# Substitutions in a minibinder against a Treponema protein

The target was a 4'-phosphopantetheinyl transferase domain-containing protein from Treponema.

Target sequence: MKKLYFNTHPDYTILRTKNGRPYFAHTDALFFNGSHTKNYCITVMAEKNIAVDIEECRPKHFQAIAEYAFTETEQKRLAQSAAIEKDFFFLWTIKEADIKLRDGNIFSIKDAVSINLLEAPVVAAIAYPHSIFSFYLTKISAQQTAHLVASIIIAGHDTDIEFVWNYIAEPYTRITVDPLFAYPVQRA

Starting binder sequence: SSRVRVTFFIGDPDTILVPPPPVLLSKSDARRLIRDGDDDLEFDDDDVDLDDADDDEPFIFTATRRLGDDDVPVTAYVFDDDDDDNVILVLVRR

In silico complex, binder last:
């Protein structure tokens, strides 16, 4: 892929990690990450390391996936959930985002961050040095209903975070989406 | 330094970027790119004022992306972040 920028700025050449994650070469000032489902694709950008994962909620045979991806404790918590399908996708997307943030191997997903969604506020089993924000989108435009889970993980524990959502369509729309939950707890 | 902005671009996977990902440019570089093109990107319009934008809406241009031997029609979205000197360029397959 050829660059689309001129030599008056830092080199934004895109390289890939060993595990295939794209990143901007020669800068730690700008980060991005992408994810997609059958019907949606997302890119996030920030001035801190960031990863994203999205999933469309739908009926699935969760057992085999949960046995692969979740500890026994996590599986028991999931079984107690009032909204098992939604909580499954939150846990899955959070774990995927954690692996991506750390350029980890998918085979280590069971060891990824463990969040207890049965608690209010949300807690991590072991102190986690990064911030987690999870979103549930039911409408993306006036004409389109969605059941989309999006989870991001941002390096560090900043307390002043602004979320800017752009829906790329005809017509383009700026949308407002607040996180359904966050770790650590955010102050108002 | 304490505020962190997270910018999301969400859309249809059949239309987003050919090829990905987003490109960060200075405004002066963006004007030059739109006016003159480069080896792989030619815009249909060459008269652009990126300083006259509504902060809530991107500029939208049509262009042709050369991808190997193919010319791929694209829509270019130019987003002004609140930093005065930079834009984010997103190319979406038409």
């Amino acid at each position: 892929m050829k660059k689309l920028y001129f030599n008056t700025h830092p080199d934004y050449t895109i390289l890939r990690t060993k595990n295939g994650r794209p990143y901007f070469a020669h800068t730690d000032a700008l980060f991005f990450n992408g994810s997609h489902t059958k019907n949606y694709c997302i890119t996030v950008m920030a001035e801190k390391n960031i990863a994203v994962d999205i999933e469309e909620c739908r009926p699935k045979h969760f057992q085999a996936i949960a046995e692969y991806a979740f500890t026994e404790t996590e599986q028991k918590r999931l079984a107690q959930s009032a909204a098992i399908e939604k909580d499954f996708f939150f846990l899955w997307t959070i774990k995927e985002a954690d692996i991506k943030l750390r350029d980890g191997n998918i085979f280590s997903i069971k060891d990824a961050v463990s969040i207890n969604l049965l608690e209010a506020p949300v807690v991590a089993a072991i102190a986690y040095p990064h911030s987690i924000f999870s979103f549930y989108l039911t409408k993306i435009s006036a004409q389109q209903t969605a059941h989309l889970v999006a989870s991001i993980i941002i390096a560090g524990h900043d307390t002043d975070i602004e979320f800017v959502w752009n829906y790329i369509a005809e017509p383009y729309t700026r949308i407002t989406v607040d996180p359904l939950f966050a770790y650590p707890v955010q102050r108002a | 330094s304490s505020r962190v902005r997270v910018t999301f671009f969400i859309g249809d996977p059949d239309t987003i970027l050919v090829p990905p990902p987003p490109v960060l440019l200075s405004k002066s570089d963006a004007r030059r790119l739109i006016r003159d093109g480069d080896d792989d990107l030619e815009f249909d319009d060459d008269d652009v004022d990126l300083d006259d934008a509504d902060d809530d809406e991107p500029f939208i241009f049509t262009a042709t992306r050369r991808l190997g031997d193919d010319d791929v029609p694209v829509t270019a979205y130019v987003f002004d972040d609140d930093d005065d000197d930079n834009v984010i360029l997103v190319l979406v397959r038409r």

All structures and outcomes here were computed predictions, not laboratory measurements.

## G11M

Replacing the binder's G11 with methionine was predicted to strengthen binding. Glycine, in the first strand, had offered only backbone hydrogen bonding to target C41. Methionine kept that pairing and added a nonpolar side chain against target C41 and I168, probably covering surface that glycine had left bare. Binder D12 also gained a hydrogen bond to target Y167. This variant became the baseline.

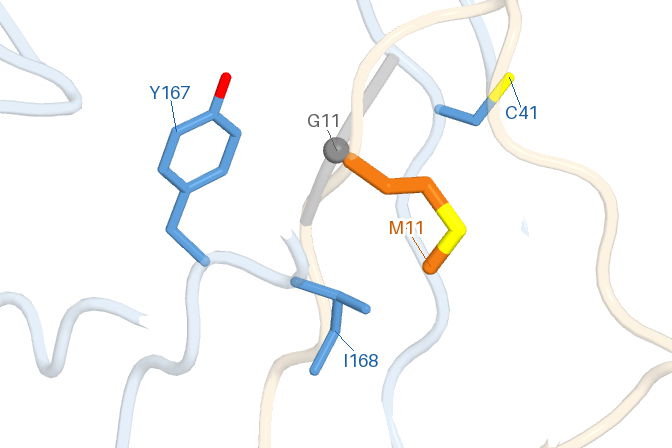
G11M, with the old residue in gray, the new one in orange, and target C41, Y167 and I168 in blue. Here and below, any dashes link polar atoms that lie close in one sampled model; a bond that most other predictions lack is treated as absent in the text.

## T7V/F9I/Y77E

T7V/F9I/Y77E was a far poorer predicted binder and was dropped. In the baseline, the backbones of binder T7 and F9 paired with target M45 and T43, while the F9 ring lay against target M45, N166 and I168. Now V7 paired with target T43 and I9 with target C41, so the first strand had slipped by two residues. In the binder's fifth strand, E77 still touched target I168 but lost tyrosine's hydrogen bond to the backbone of target A169. No single substitution could be blamed.

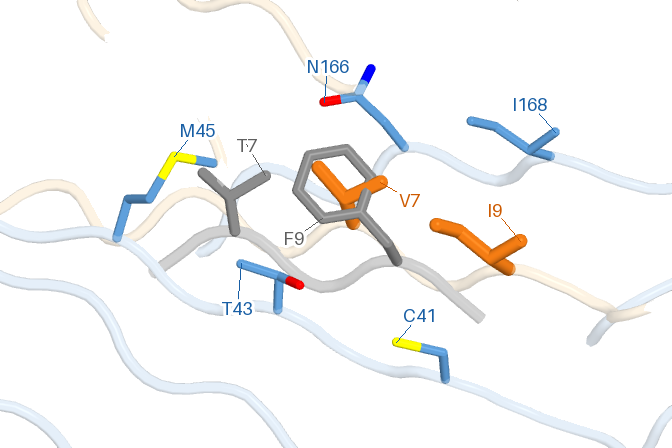
T7V and F9I near target C41, T43 and M45, with the old binder overlaid on the new pose.

## D12F

D12F was predicted to be harmful and was not kept. At the end of the binder's first strand, it exchanged the hydrogen bond to target Y167 for packing against target Q144 and Y167. Elsewhere, binder D83 approached the similarly charged target E47. A bulky ring may have suited this position poorly, though the contacts did not settle the cause.

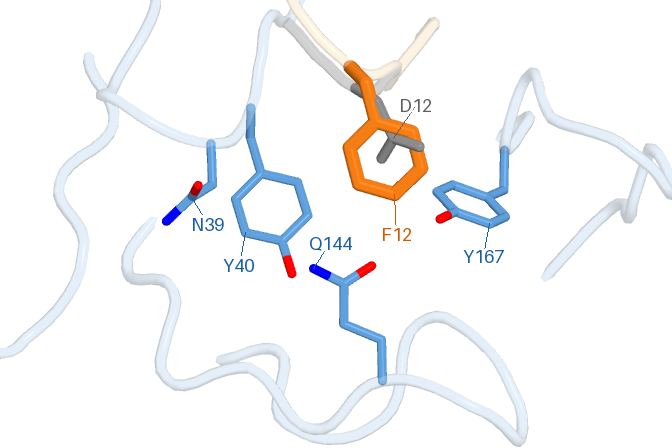
D12F beside target Y40, Q144 and Y167.

## S1R/F9T/D12F

Together, S1R/F9T/D12F were predicted to weaken binding, leaving the baseline unchanged. At the binder's N terminus, R1 formed a new salt bridge with target D160, but the pose shifted. Binder T9 paired with target C41 instead of T43 and kept only I168 of the ring's packing partners, while binder F12 lay against target E170. Losing the large side chain at position 9 may again have let the strand slide.

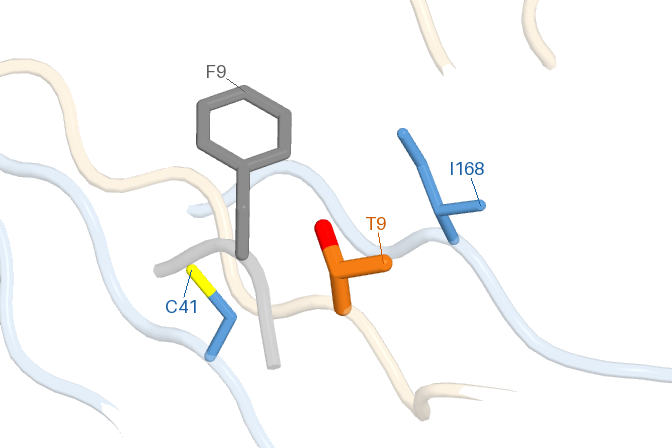
F9T near target C41 and I168, with the old binder overlaid on the new pose.

## L41I/F79T/V92F

L41I/F79T/V92F was predicted to be very harmful and was discarded. Binder F79, in the fifth strand, had rested against target N166, I168 and Y172. The binder now adopted a different pose, in which the small, polar threonine found no consistent partner. Its positions 41 and 92, in the third and sixth strands, made little or no contact before or after, so F79T seemed the likeliest cause.

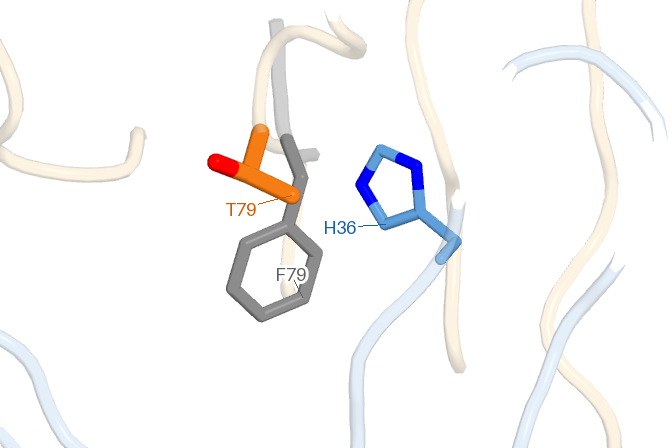
F79T and target H36, with the old binder overlaid on the new pose.

## F9D/L25F/F79W

Predicted binding weakened greatly with F9D/L25F/F79W, and the baseline stood. The binder docked differently, with D9 pairing with target C41 and bringing a charge beside the nonpolar target I168. Binder W79 retained only target N166, and second-strand F25 lost leucine's contact with target F6. Larger rings elsewhere did not rescue a variant lacking F9, although the three effects could not be separated.

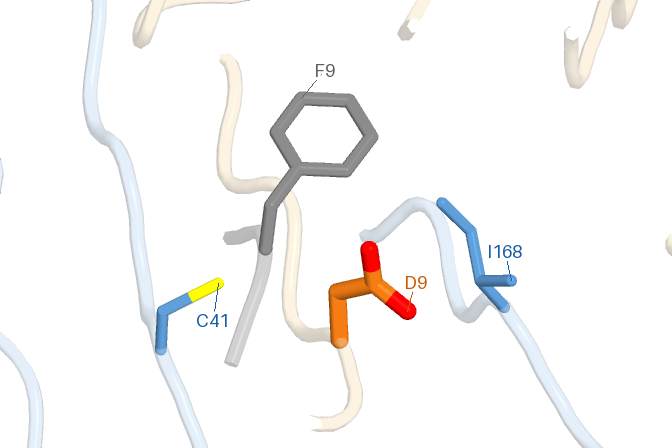
F9D near target C41 and I168, with the old binder overlaid on the new pose.

## F79A

F79A alone gave a much poorer predicted binder and was rejected. Alanine only grazed target Y172 and R174, whereas phenylalanine had spanned target N166, I168 and Y172. This variant isolated the importance of position 79, where a methyl group was presumably too small to cover the largely nonpolar patch.

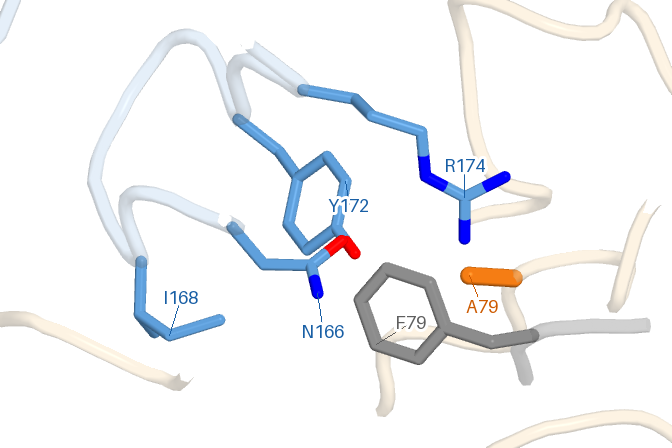
F79A beside target N166, I168, Y172 and R174.

## V6M

V6M was predicted to weaken binding sharply and was set aside. The binder's first-strand valine had fitted against target I50 and F163 while its backbone paired with target E162 and V164. With methionine, the binder could not be placed reliably, so there were no new contacts to interpret. The site may have needed a compact, β-branched side chain, a shape that also favors strands.

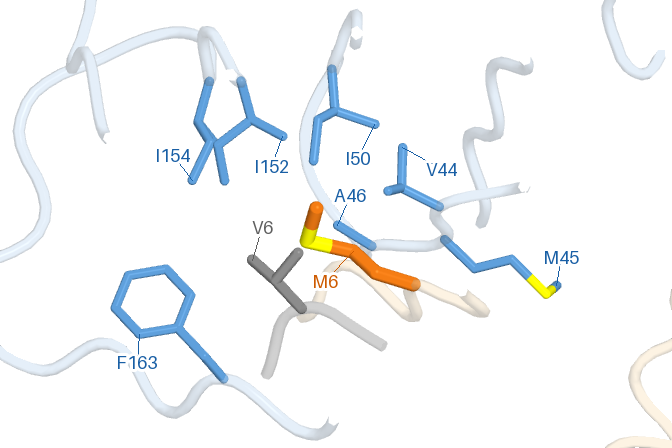
V6M near target I50, I152 and F163, with the variant overlaid on the earlier pose.

## D55Y

D55Y was predicted to be harmless but offered no clear gain, so it was not adopted. Both aspartate and tyrosine in this binder loop merely brushed target R174, suggesting that the position was too peripheral for the change to matter much.

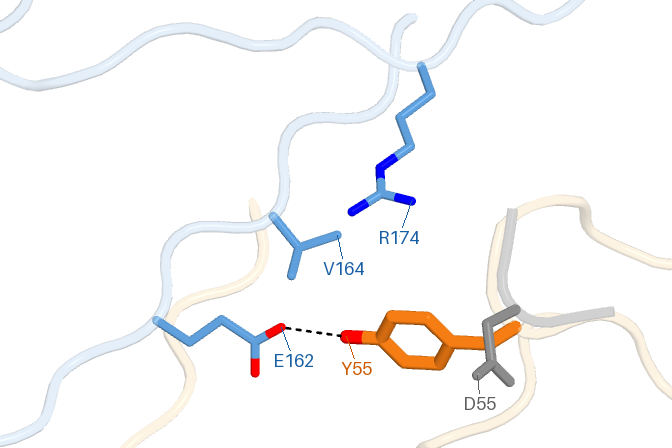
D55Y with target E162, V164 and R174.

## V23L

V23L left predicted binding about the same and was not carried forward. In the binder's second strand, valine and leucine both lay against target F6 and Y12. These aromatic residues apparently accepted either aliphatic side chain.

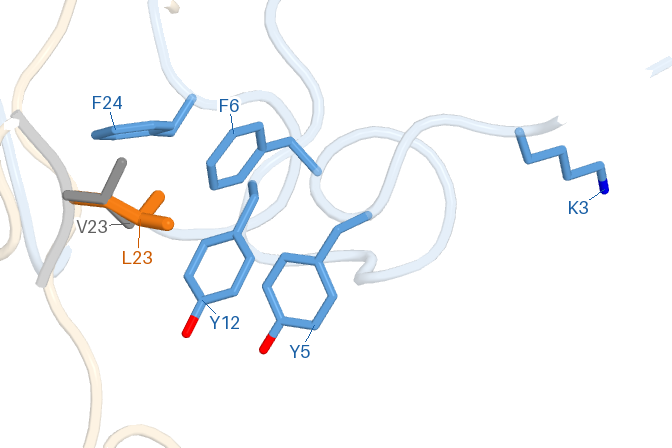
V23L beside target F6, Y12 and F24.

## P19N

P19N was predicted to be helpful and joined G11M in the baseline. Neither residue at this binder loop position touched the target consistently, so direct contacts did not explain the gain. Removing proline's backbone constraint may have let the loop settle more favorably.

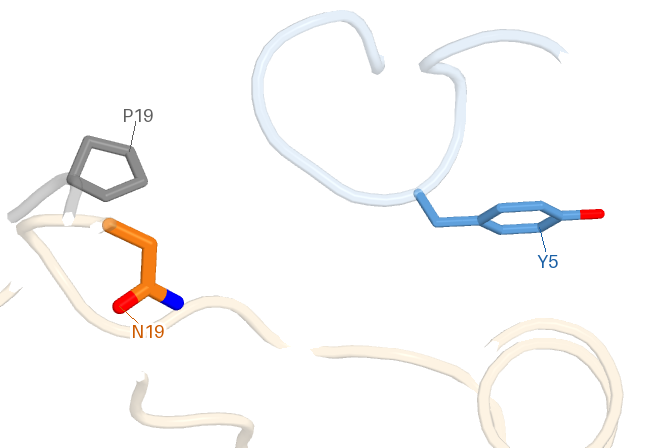
P19N with target Y5.

## F9Q/I10D/L91Y

The variant F9Q/I10D/L91Y was a far poorer predicted binder and went no further. Binder Q9 paired with target C41 rather than T43, repeating the slip seen with isoleucine, threonine and aspartate. Binder I10 had packed against target Y40 and Y167 and paired with the backbone of target N166 and I168. Aspartate lost all of this, gaining a salt bridge to target K139 but sitting near the negative target E170. In the binder's sixth strand, Y91 lost leucine's contact with target F6. Putting polar residues at two nonpolar first-strand positions probably contributed.

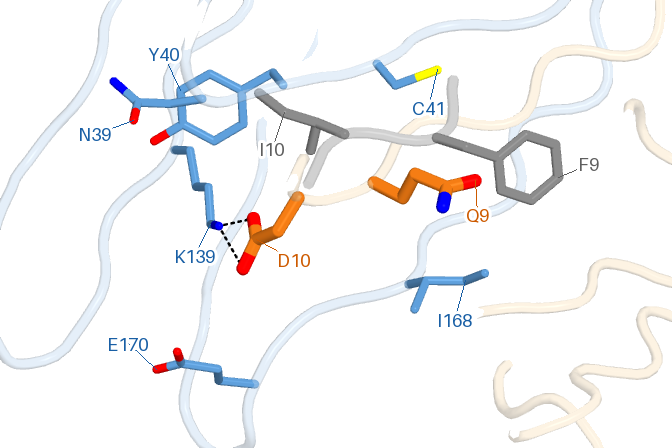
F9Q and I10D near target C41, K139, I168 and E170, with the old binder overlaid on the new pose.

## L89P

L89P was predicted to be strongly harmful, so leucine stayed. In the binder's sixth strand, it had packed against target F6, whereas proline only skimmed target Y12 and F24. The pose shifted, and binder F79 lost target N166 and I168. Proline lacks the backbone NH used in sheet pairing, so it may have distorted the binder itself.

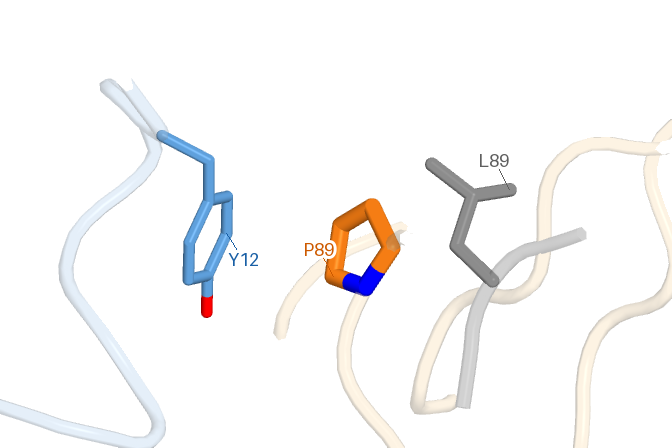
L89P near target Y12, with the old binder overlaid on the new pose.

## D12P/P13A/V78I

D12P/P13A/V78I made a better predicted binder and became the baseline. Binder P12 still packed against target Y167, though without aspartate's hydrogen bond. In the following loop, binder A13 kept its contact with target N39 and added both backbone pairing with it and packing against target Y40. Binder I10 also reached target I42, while fifth-strand position 78 still had no consistent partner. Replacing P13 plausibly freed the backbone to extend the strand pairing, but that substitution was not tested alone.

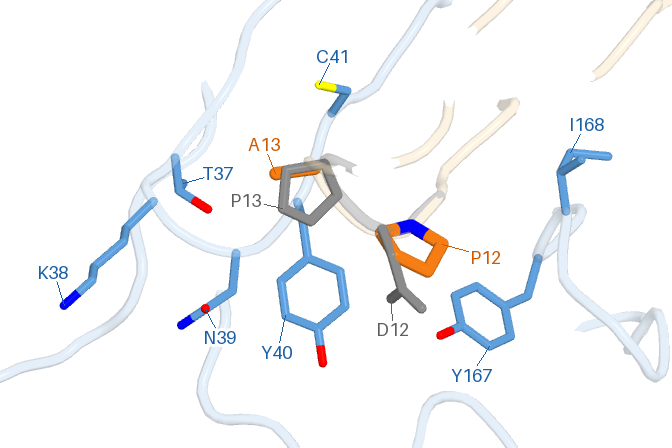
D12P and P13A beside target N39, Y40 and Y167.

## R65Y

R65Y was predicted to weaken binding and was not retained. In the binder's fourth strand, arginine had scarcely reached target Y5, while tyrosine packed against target L4. Other contacts appeared too, but binder L24 lost its backbone hydrogen bond to target Y12. That loss may have outweighed the gains, though the cause remained uncertain.

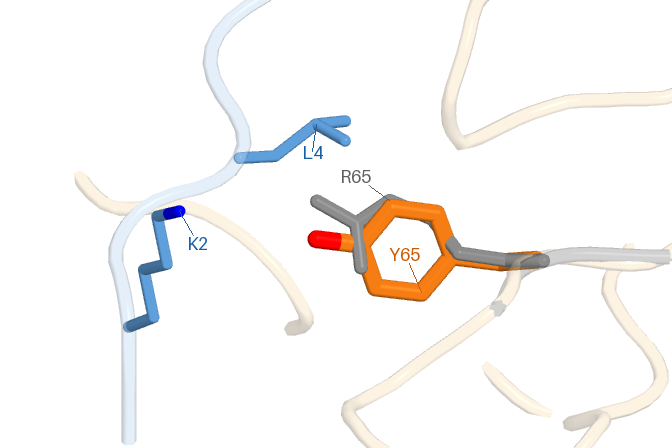
R65Y near target K2 and L4, with the old binder overlaid on the new pose.

## G11M/D12P/P13A/P19N/V78I

The best design overall carried G11M/D12P/P13A/P19N/V78I. It was a far better predicted binder than the starting design, with a confidently modelled interface.

Final binder sequence: SSRVRVTFFIMPADTILVNPPPVLLSKSDARRLIRDGDDDLEFDDDDVDLDDADDDEPFIFTATRRLGDDDVPVTAYIFDDDDDDNVILVLVRR

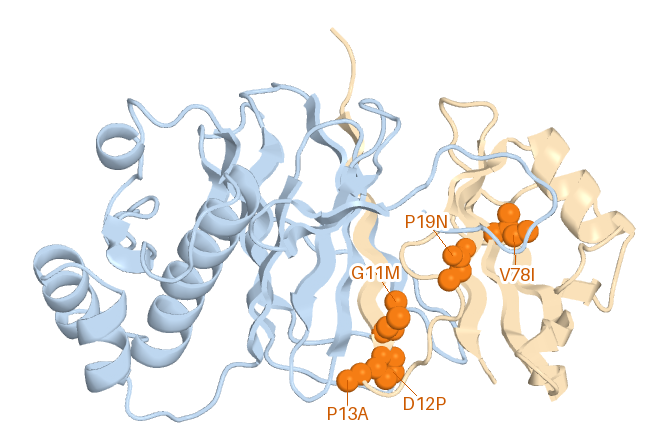
The final complex, with the target in pale blue, the binder in pale orange and the substituted side chains as orange spheres.

The predictions favored a binder strand paired on both sides, with target residues N39 to M45 and D160 to I168. Along it, binder R3 and R5 formed salt bridges with target E162, and nonpolar side chains supplied most of the packing: compact V6, aromatic F8 and F9, branched I10 and flexible M11. Of these, R3, R5 and F8 were never varied. Beyond the strand, the predictions favored phenylalanine at binder position 79 over target N166, I168 and Y172, asparagine rather than proline at 19, and probably a backbone at 13 able to pair with target N39.

They argued against lengthening binder V6, shrinking F79, or introducing phenylalanine at 12, tyrosine at 65 or proline at 89. Replacing F9 or putting a charge at 10 also looked unfavorable, although both were seen only in combined variants. New salt bridges did not make up for a strand that had slipped out of register.